# Side-chain swaps in a nanobody against a mycobacterial EthD protein

The starting design is a 123-residue nanobody that sets all three of its binding loops, CDR1 to CDR3, against a helix and the following loop of an EthD domain-containing protein from Mycobacterium.

Target: MPHAIMLAFTQPTSPESEEAFNDWYSNKHIRDLVTIPGVIAATRYEIAHDVETLPGVGGPEQKYLAIYEIEGETDADLESFAETLRNALTDGTADISVHLDMTRLGASLCLPLTERLERAATTETSPA

Starting nanobody: QVQLQESGGGLVQAGGSLRLSCTASGRNVRVYTMGWFRQAPGKDREFVAAISMLQGLTDNAGSVKGRFTISRDNAKNTVYLQMNSLKPEDTAVYYCAAVLLIIRTSPEYYDYWGQGTQVTVSS

A model of the two together, with the target as the first chain:
């Protein structure tokens, strides 16, 4: 089974703070978070709002997404990780920038439902 | 882990003003929301106002909007509640409270509490 994940949807407080927000997040915050017990890996993404996935289908309004792979197999494990994360914030192991828009912050913990499925290599030749 | 100490309560005539202070001690106070709840005799604690220490975002209960202003001084780890145009209905024990990051208006979400300070508004 793949790892559980934490999704963090974020954006800066303003366009003017965006450079500082990204510098803090990419160069400090994500590195601090991977030191937290239970975090396996992390990757940041910019959400491509100018690309429509399907006609009329909306997505999250935030500008950025971080995906953290975390240890855990049960809801109780995820609750334990959440407590560890809160402790890391309160003891200063991880910090929060003034440039993070707290009114638009989203976060979720997720358990995997399937194995990781990969596209099989194919060499099919069209009949013709 | 934060400890909260209120001050500034007292007796005041209706129409008057008071300023409450709450000083937090502990690690990393900047990641907390700090706020005020109040409790009149025989009633539940009710939300008054809160401020995010990190960003200065505020929320006020409708019953005190326009009369009470919450503010912060991060250098002193202190929040202030300026109470103007006080009414006898504002008489209560005012409690300082703190919770991680996000402003919450229900007392159940707050993890840390002061001992309270009495505000009495006479007619």

Numbering runs sequentially along each chain, with no antibody scheme, and residues are the binder's unless marked as the target's. Nothing here has been assayed: every structure and every effect on binding is a model's prediction.

In CDR1, Arg27, Asn28 and Tyr32 meet the end of the target helix, while Arg30 reaches the loop beyond. Leu54 and Gln55 of CDR2 lie further along that loop. In CDR3, Leu100 rests on the helix, and Leu101 and Ile102 on target Met102. Each variant is compared with the parent, the best design so far.

## Asn28Gly

Asn28 hydrogen-bonds to the backbone of target Leu89. Does the Asn28Gly variant enhance binding?

No, it is predicted to reduce binding. The model finds no reliable placement for it, but glycine probably costs the side-chain bond and loosens CDR1.

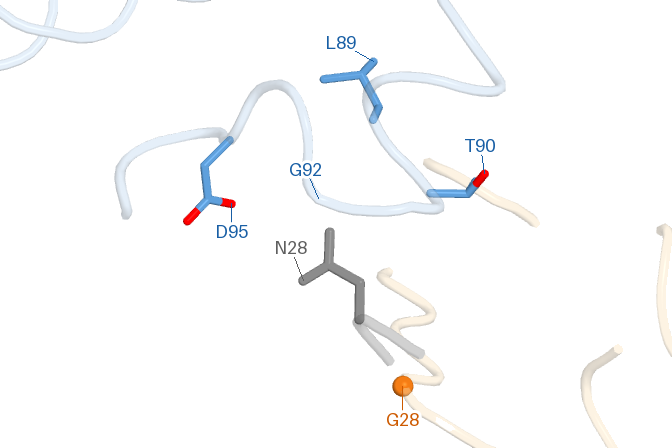
Asn28Gly laid onto the parent's pose, with the old side chain gray, the new residue orange, and target Leu89, Thr90, Gly92 and Asp95 blue. In every panel, a dashed line is a polar contact in that particular model; the text follows the consensus of the predictions, so the two can differ.

## Gln55Leu

Gln55 hydrogen-bonds to the backbone of target Val98 and Leu100 and lies against target Met102. True or false: with Gln55Leu, the nanobody no longer binds as well as the parent?

True, it is predicted to bind far less well, and its pose is uncertain. Leucine has similar bulk but no amide, so the missing hydrogen bonds are the likely cause.

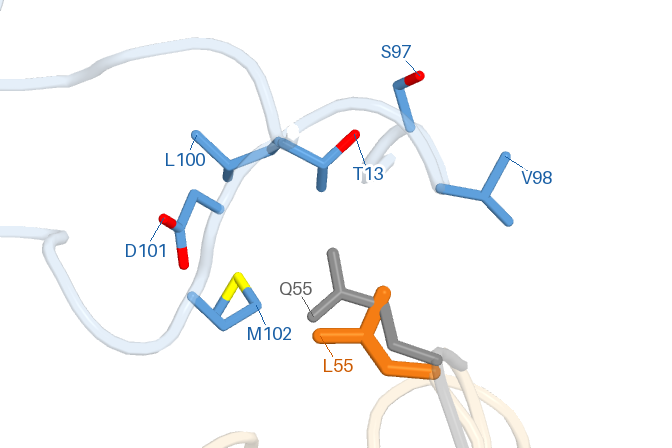
Gln55Leu beside target Val98, Leu100 and Met102.

## Arg27Asn

Arg27 leans on target Asp91 and hydrogen-bonds to its backbone. Would you expect Arg27Asn to destabilise the complex?

No, predicted stability stays about the same, and the parent is kept. Asn27 only grazes target Thr90 and Asp91, which suggests that the arginine's contacts contribute little.

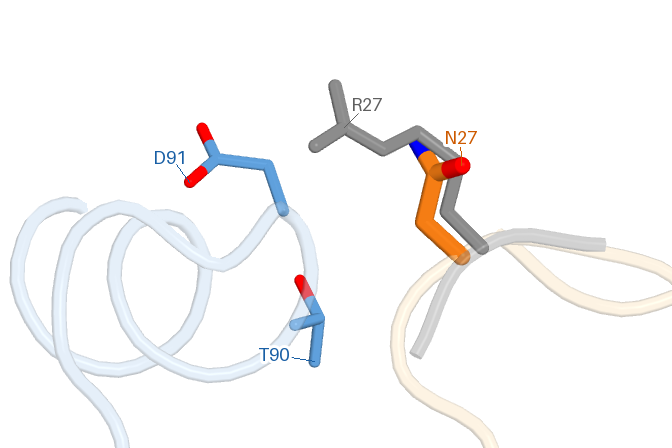
Arg27Asn beside target Thr90 and Asp91.

## Gln55Pro/Leu101Phe

Gln55 bonds to the target loop's backbone, and both it and Leu101 touch target Met102. Is Gln55Pro/Leu101Phe better, worse or the same as the parent for binding?

Far worse, by prediction, with no trustworthy pose. Proline removes the amide and may distort CDR2, while phenylalanine may crowd its neighbours. Their effects cannot be separated here.

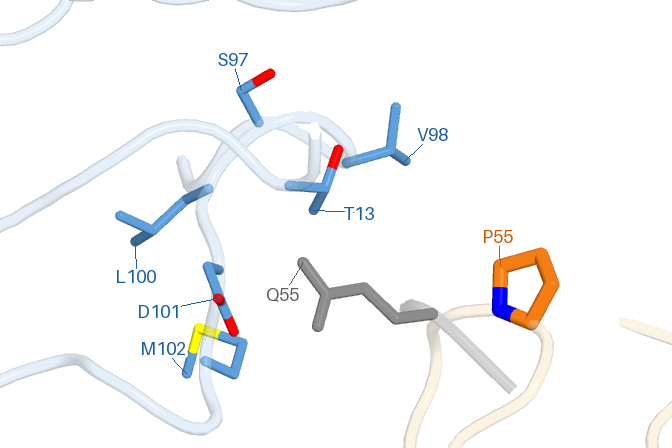
Gln55Pro laid onto the parent's pose, near target Val98, Leu100 and Met102.

## Leu100Asp

The binder's Leu100 nestles against target Arg86 and Leu89. Would Leu100Asp leave it binding any differently from the parent?

Yes, much more weakly in the model, which cannot settle on a pose. Aspartate might seem a partner for the arginine, but this patch apparently needs leucine's nonpolar surface more than a charge.

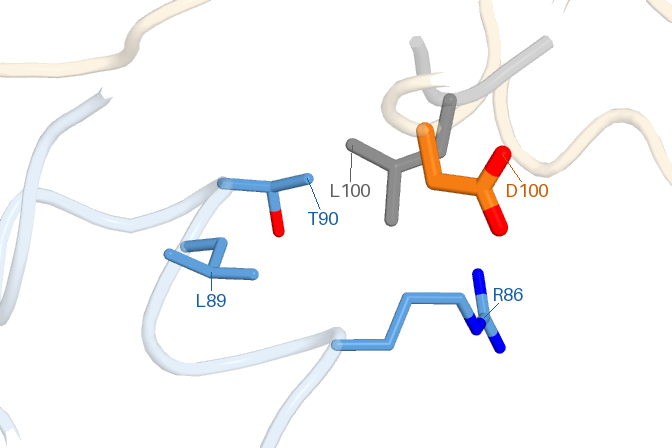
Leu100Asp beside target Arg86, Leu89 and Thr90.

## Gln55Ile

Gln55 offers its amide to the backbone of target Val98 and Leu100. Does Gln55Ile weaken or strengthen the nanobody's grip?

It weakens the predicted grip and leaves the placement unclear. Like leucine and proline, isoleucine has no side-chain hydrogen bonds to offer, which points to a need for a polar tip here.

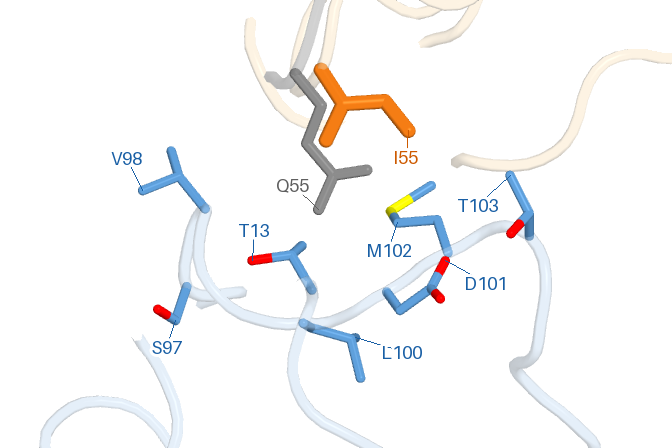
Gln55Ile beside target Val98, Leu100 and Met102.

## Tyr32Phe

Tyr32 rests on target Thr90. Does Tyr32Phe, which removes only a hydroxyl, enhance binding?

Yes, it enhances predicted binding and becomes the parent. Phe32 still touches target Thr90. Nearby, Asn28 gains a backbone-to-backbone hydrogen bond with target Thr90, contact with target Gly92 and a hydrogen bond to target Asp95. Losing the hydroxyl may let CDR1 seat more closely.

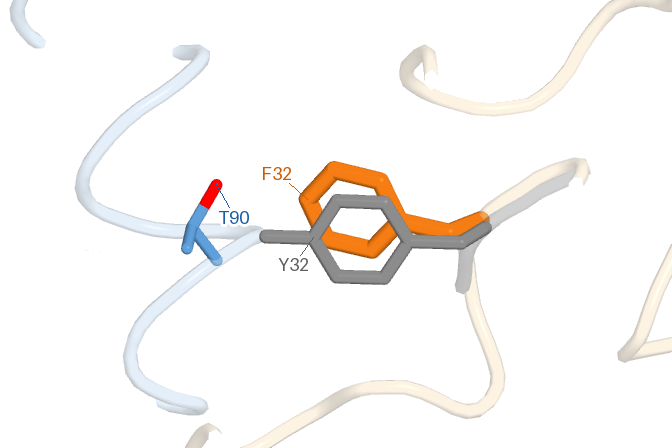
Tyr32Phe beside target Thr90.

## Arg30Ser/Tyr112Asp

Arg30 forms a salt bridge with target Asp95 and bonds to the backbone of target Ile96, while Tyr112 in CDR3 just brushes target Thr90. True or false: Arg30Ser/Tyr112Asp no longer binds as well as the parent?

True, it is predicted to bind less well. Neither new residue keeps a lasting contact, and Asn28 loses its bonds to target Thr90 and Asp95. Losing arginine is the likelier cause, though this pair cannot establish that.

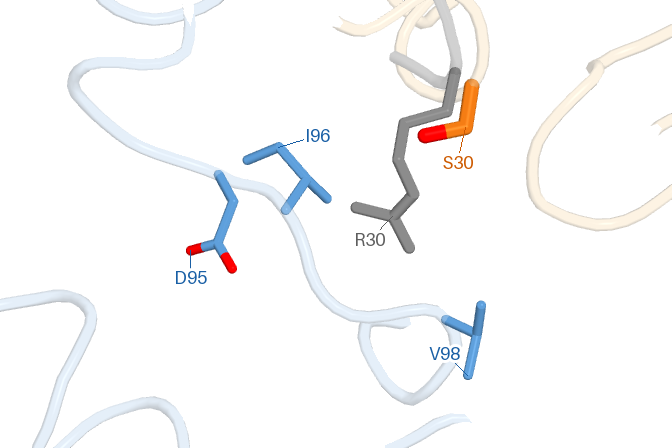
Arg30Ser near target Asp95, Ile96 and Val98.

## Val31Glu

Val31 in CDR1 sits against target Ile96. Would you expect Val31Glu to destabilise the complex?

Yes, the modelled complex is greatly destabilised, and no dependable pose emerges. A carboxylate probably suits neither the greasy target Ile96 nor the negative target Asp95 beside it.

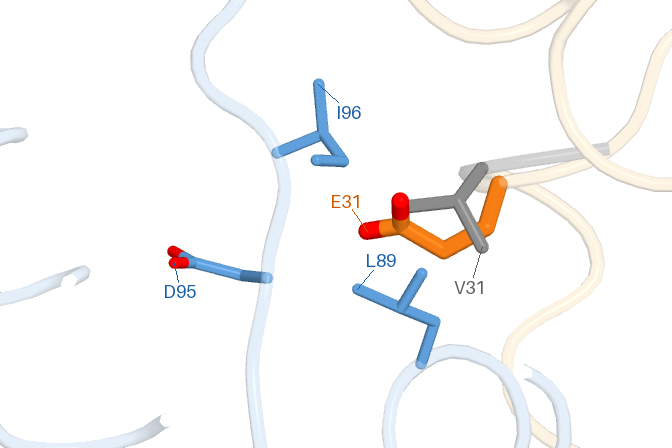
Val31Glu near target Leu89, Asp95 and Ile96.

## Phe32Asp

Phe32 lies against target Thr90. Is Phe32Asp better, worse or the same as the parent for binding?

Far worse, the model predicts. Its contacts cannot be read reliably, but a short, charged side chain probably gives up the ring's packing and is costly to shield from water.

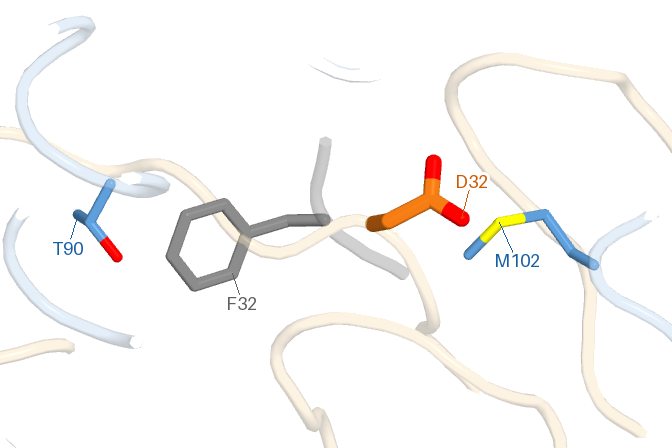
Phe32Asp with target Thr90 and Met102.

## Arg30Met/Tyr112Phe

Arg30 engages target Asp95 and Ile96, and Tyr112 skims target Thr90. Would Arg30Met/Tyr112Phe, which keeps roughly their shapes, bind any differently from the parent?

Yes, more weakly by prediction. Neither replacement stays in touch with the target. Asn28 loses its bonds to target Thr90 and Asp95, and Gln55 its bond to target Val98. Length alone seems insufficient at position 30, although the second swap may contribute.

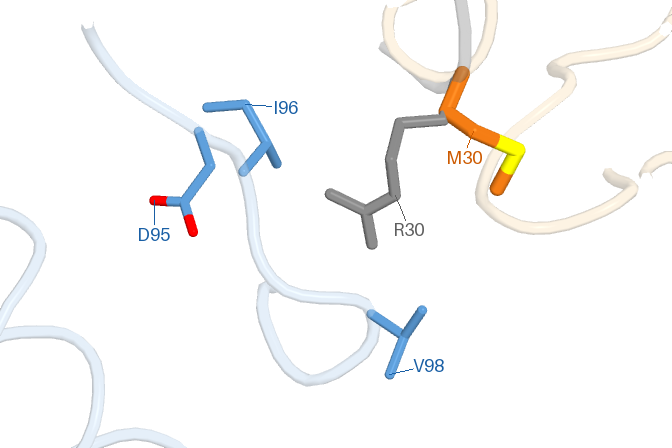
Arg30Met near target Asp95, Ile96 and Val98.

## Val31Tyr/Ile102Arg

Val31 touches target Ile96, and Ile102 touches target Met102. Does Val31Tyr/Ile102Arg weaken or strengthen the grip?

It greatly weakens the predicted grip. Tyr31 lies on target Asp95 and Ile96 and bonds to the latter's backbone, while Arg102 bonds to the backbone of target Leu105. But position 102 no longer rests on target Met102, and Asn28 loses the contacts gained with Phe32. The larger side chains may unseat the loops, though neither can be blamed alone.

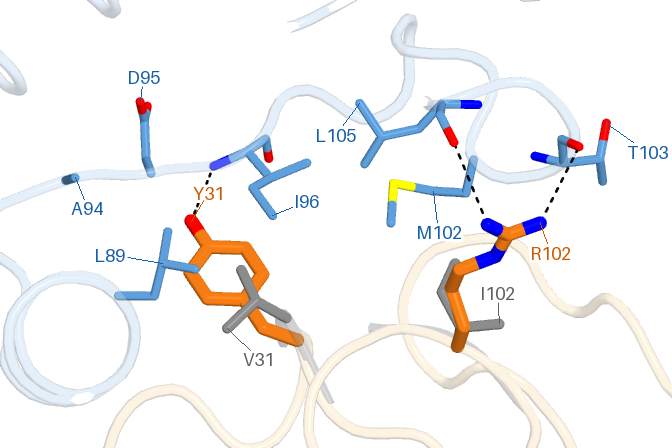
Val31Tyr/Ile102Arg with target Asp95, Ile96, Met102 and Leu105.

## Leu54Gln/Leu57Val

In CDR2, Leu54 presses on target Ile96, Val98 and Met102, while Leu57 scarcely reaches target Thr103. Does Leu54Gln/Leu57Val enhance binding?

No, it reduces predicted binding. Gln54 bonds to the backbone of target Ile96 and Ser97 and still touches target Val98, and Val57 stays marginal. Asn28 trades its bond to target Asp95 for one to the backbone of target Ala94, and Arg30 loses its bond to target Ile96. The new bonds apparently fail to repay the lost packing and the changes in CDR1.

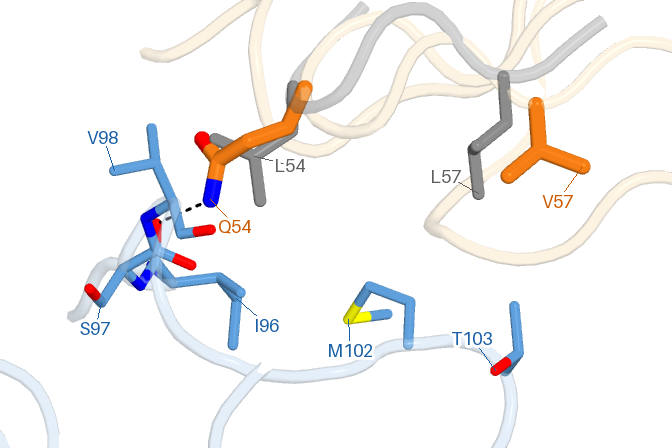
Leu54Gln/Leu57Val with target Ile96, Ser97, Val98, Met102 and Thr103.

## Arg30Tyr

Arg30 pairs with target Asp95 and bonds to the backbone of target Ile96. True or false: with Arg30Tyr, the nanobody no longer binds as well as the parent?

True, its computed binding is weaker. Tyr30 keeps the backbone bond but not the salt bridge, and Asn28 again loses the contacts gained with Phe32. Together with the serine and methionine variants, this suggests that the charge pair helps hold CDR1 in place.

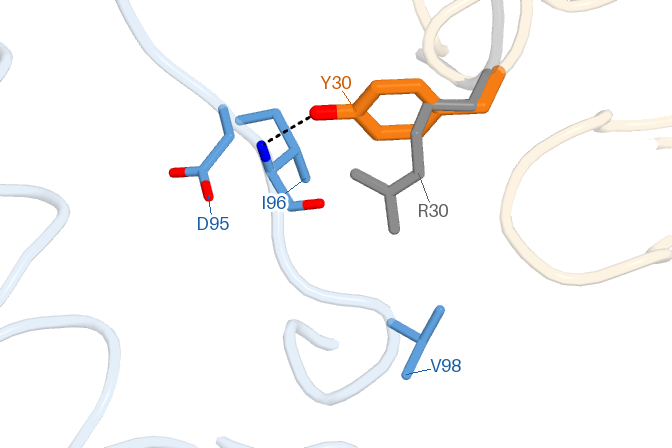
Arg30Tyr near target Asp95, Ile96 and Val98.

## Arg27Lys/Ile102Lys

In the parent, Arg27 rests on target Asp91 and Ile102 on target Met102. Would you expect Arg27Lys/Ile102Lys to destabilise the complex?

No, the complex is predicted to be stabilised, and both swaps join Phe32 in the new parent. Lys27 keeps the contact with target Asp91. Lys102 still lies on target Met102 and adds a hydrogen bond to its backbone. Lysine's hydrocarbon stem and polar tip could explain the gain, but neither swap is tested alone.

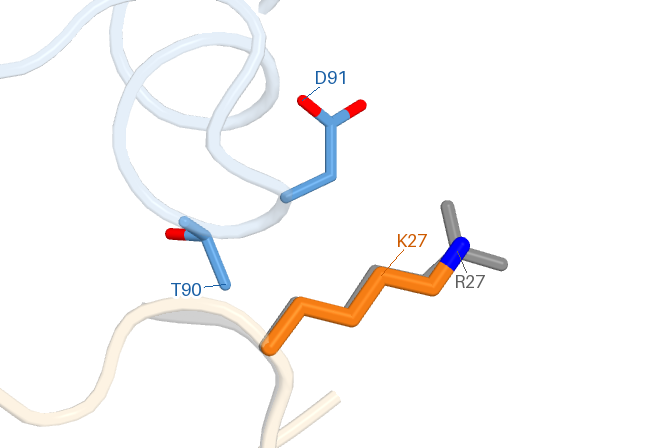
Arg27Lys beside target Thr90 and Asp91.

## Val31Ala/Leu100Phe

Val31 meets target Ile96, and the binder's Leu100 meets target Arg86 and Leu89. Is Val31Ala/Leu100Phe better, worse or the same as the parent for binding?

Far worse in the prediction, with no clear docking position. Both residues remain nonpolar, so fit is the likely problem: alanine may leave a gap, phenylalanine may be too bulky, or both.

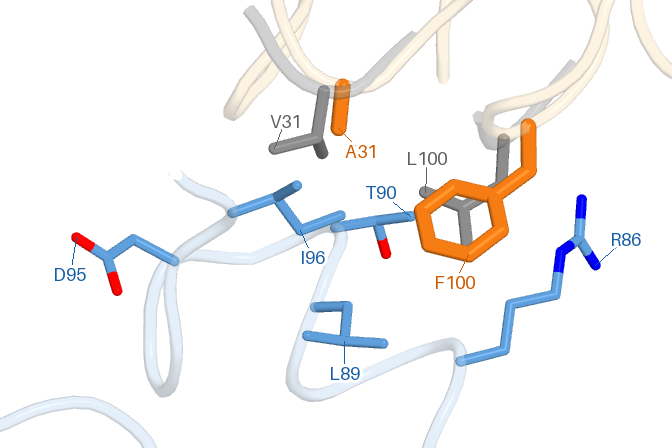
Val31Ala/Leu100Phe with target Arg86, Leu89 and Ile96.

## Asn28Ser

Asn28 now bonds to target Asp95 and the backbone of target Leu89 and Thr90, and touches target Gly92. Would Asn28Ser bind any differently from the parent?

Yes, it is expected to bind more weakly. Ser28 bonds to the backbone of target Leu89 and Gly92 and touches target Thr90, but lacks the bonds to target Thr90 and Asp95. A short hydroxyl probably cannot span the same partners as the amide.

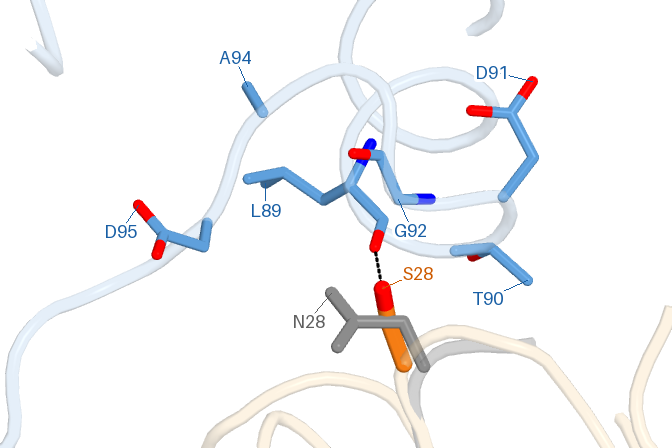
Asn28Ser among target Leu89, Thr90, Gly92 and Asp95.

## Phe32Tyr

Phe32 sits on target Thr90. With both lysines now present, does Phe32Tyr weaken or strengthen the grip?

It weakens the predicted grip greatly. Tyr32 still touches target Thr90, but Asn28 loses its backbone bond to that residue. This fits the idea that the hydroxyl disturbs the seating of CDR1, though the contacts hardly explain so large a drop.

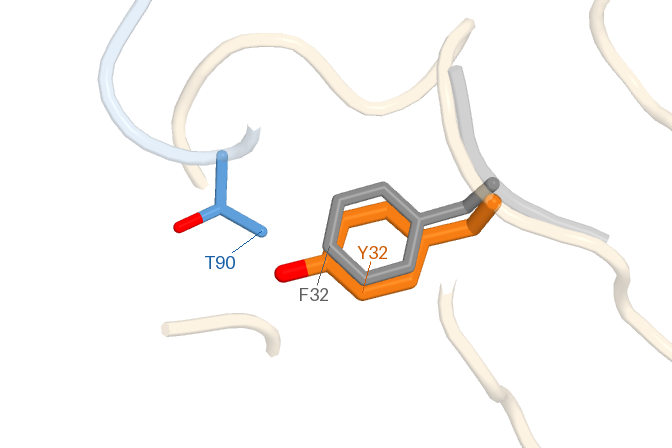
Phe32Tyr beside target Thr90.

## What this target wants

The best design is Arg27Lys/Tyr32Phe/Ile102Lys. It is predicted to bind far better than the start, with moderate confidence in its modelled interface.

Final nanobody: QVQLQESGGGLVQAGGSLRLSCTASGKNVRVFTMGWFRQAPGKDREFVAAISMLQGLTDNAGSVKGRFTISRDNAKNTVYLQMNSLKPEDTAVYYCAAVLLKIRTSPEYYDYWGQGTQVTVSS

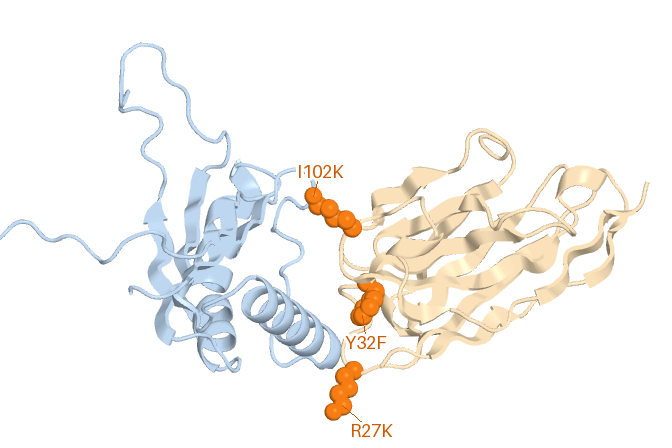
The whole final complex, with the target pale blue, the binder pale orange and the Arg27Lys/Tyr32Phe/Ile102Lys side chains as orange spheres.

The predictions favor a binder that meets the target's exposed backbone with well-placed polar groups: the Asn28 amide at the helix end, the Gln55 amide along the loop, and Arg30, which also pairs with target Asp95. Around these they favor closely fitted nonpolar residues: Val31 and Leu54 on target Ile96, Phe32 on target Thr90, and Leu100 on target Arg86 and Leu89. Leu101 and Lys102 cover target Met102, though the evidence for them, as for Leu54, comes only from paired swaps. Position 27 appears tolerant.

The predictions argue against acidic residues at binder positions 31, 32 and 100, a hydroxyl on the ring at 32, and loss of either amide or the charge at 30. They also favor judging a new hydrogen bond by what it displaces, since several variants gain one, disturb the contacts of Asn28 and fare worse.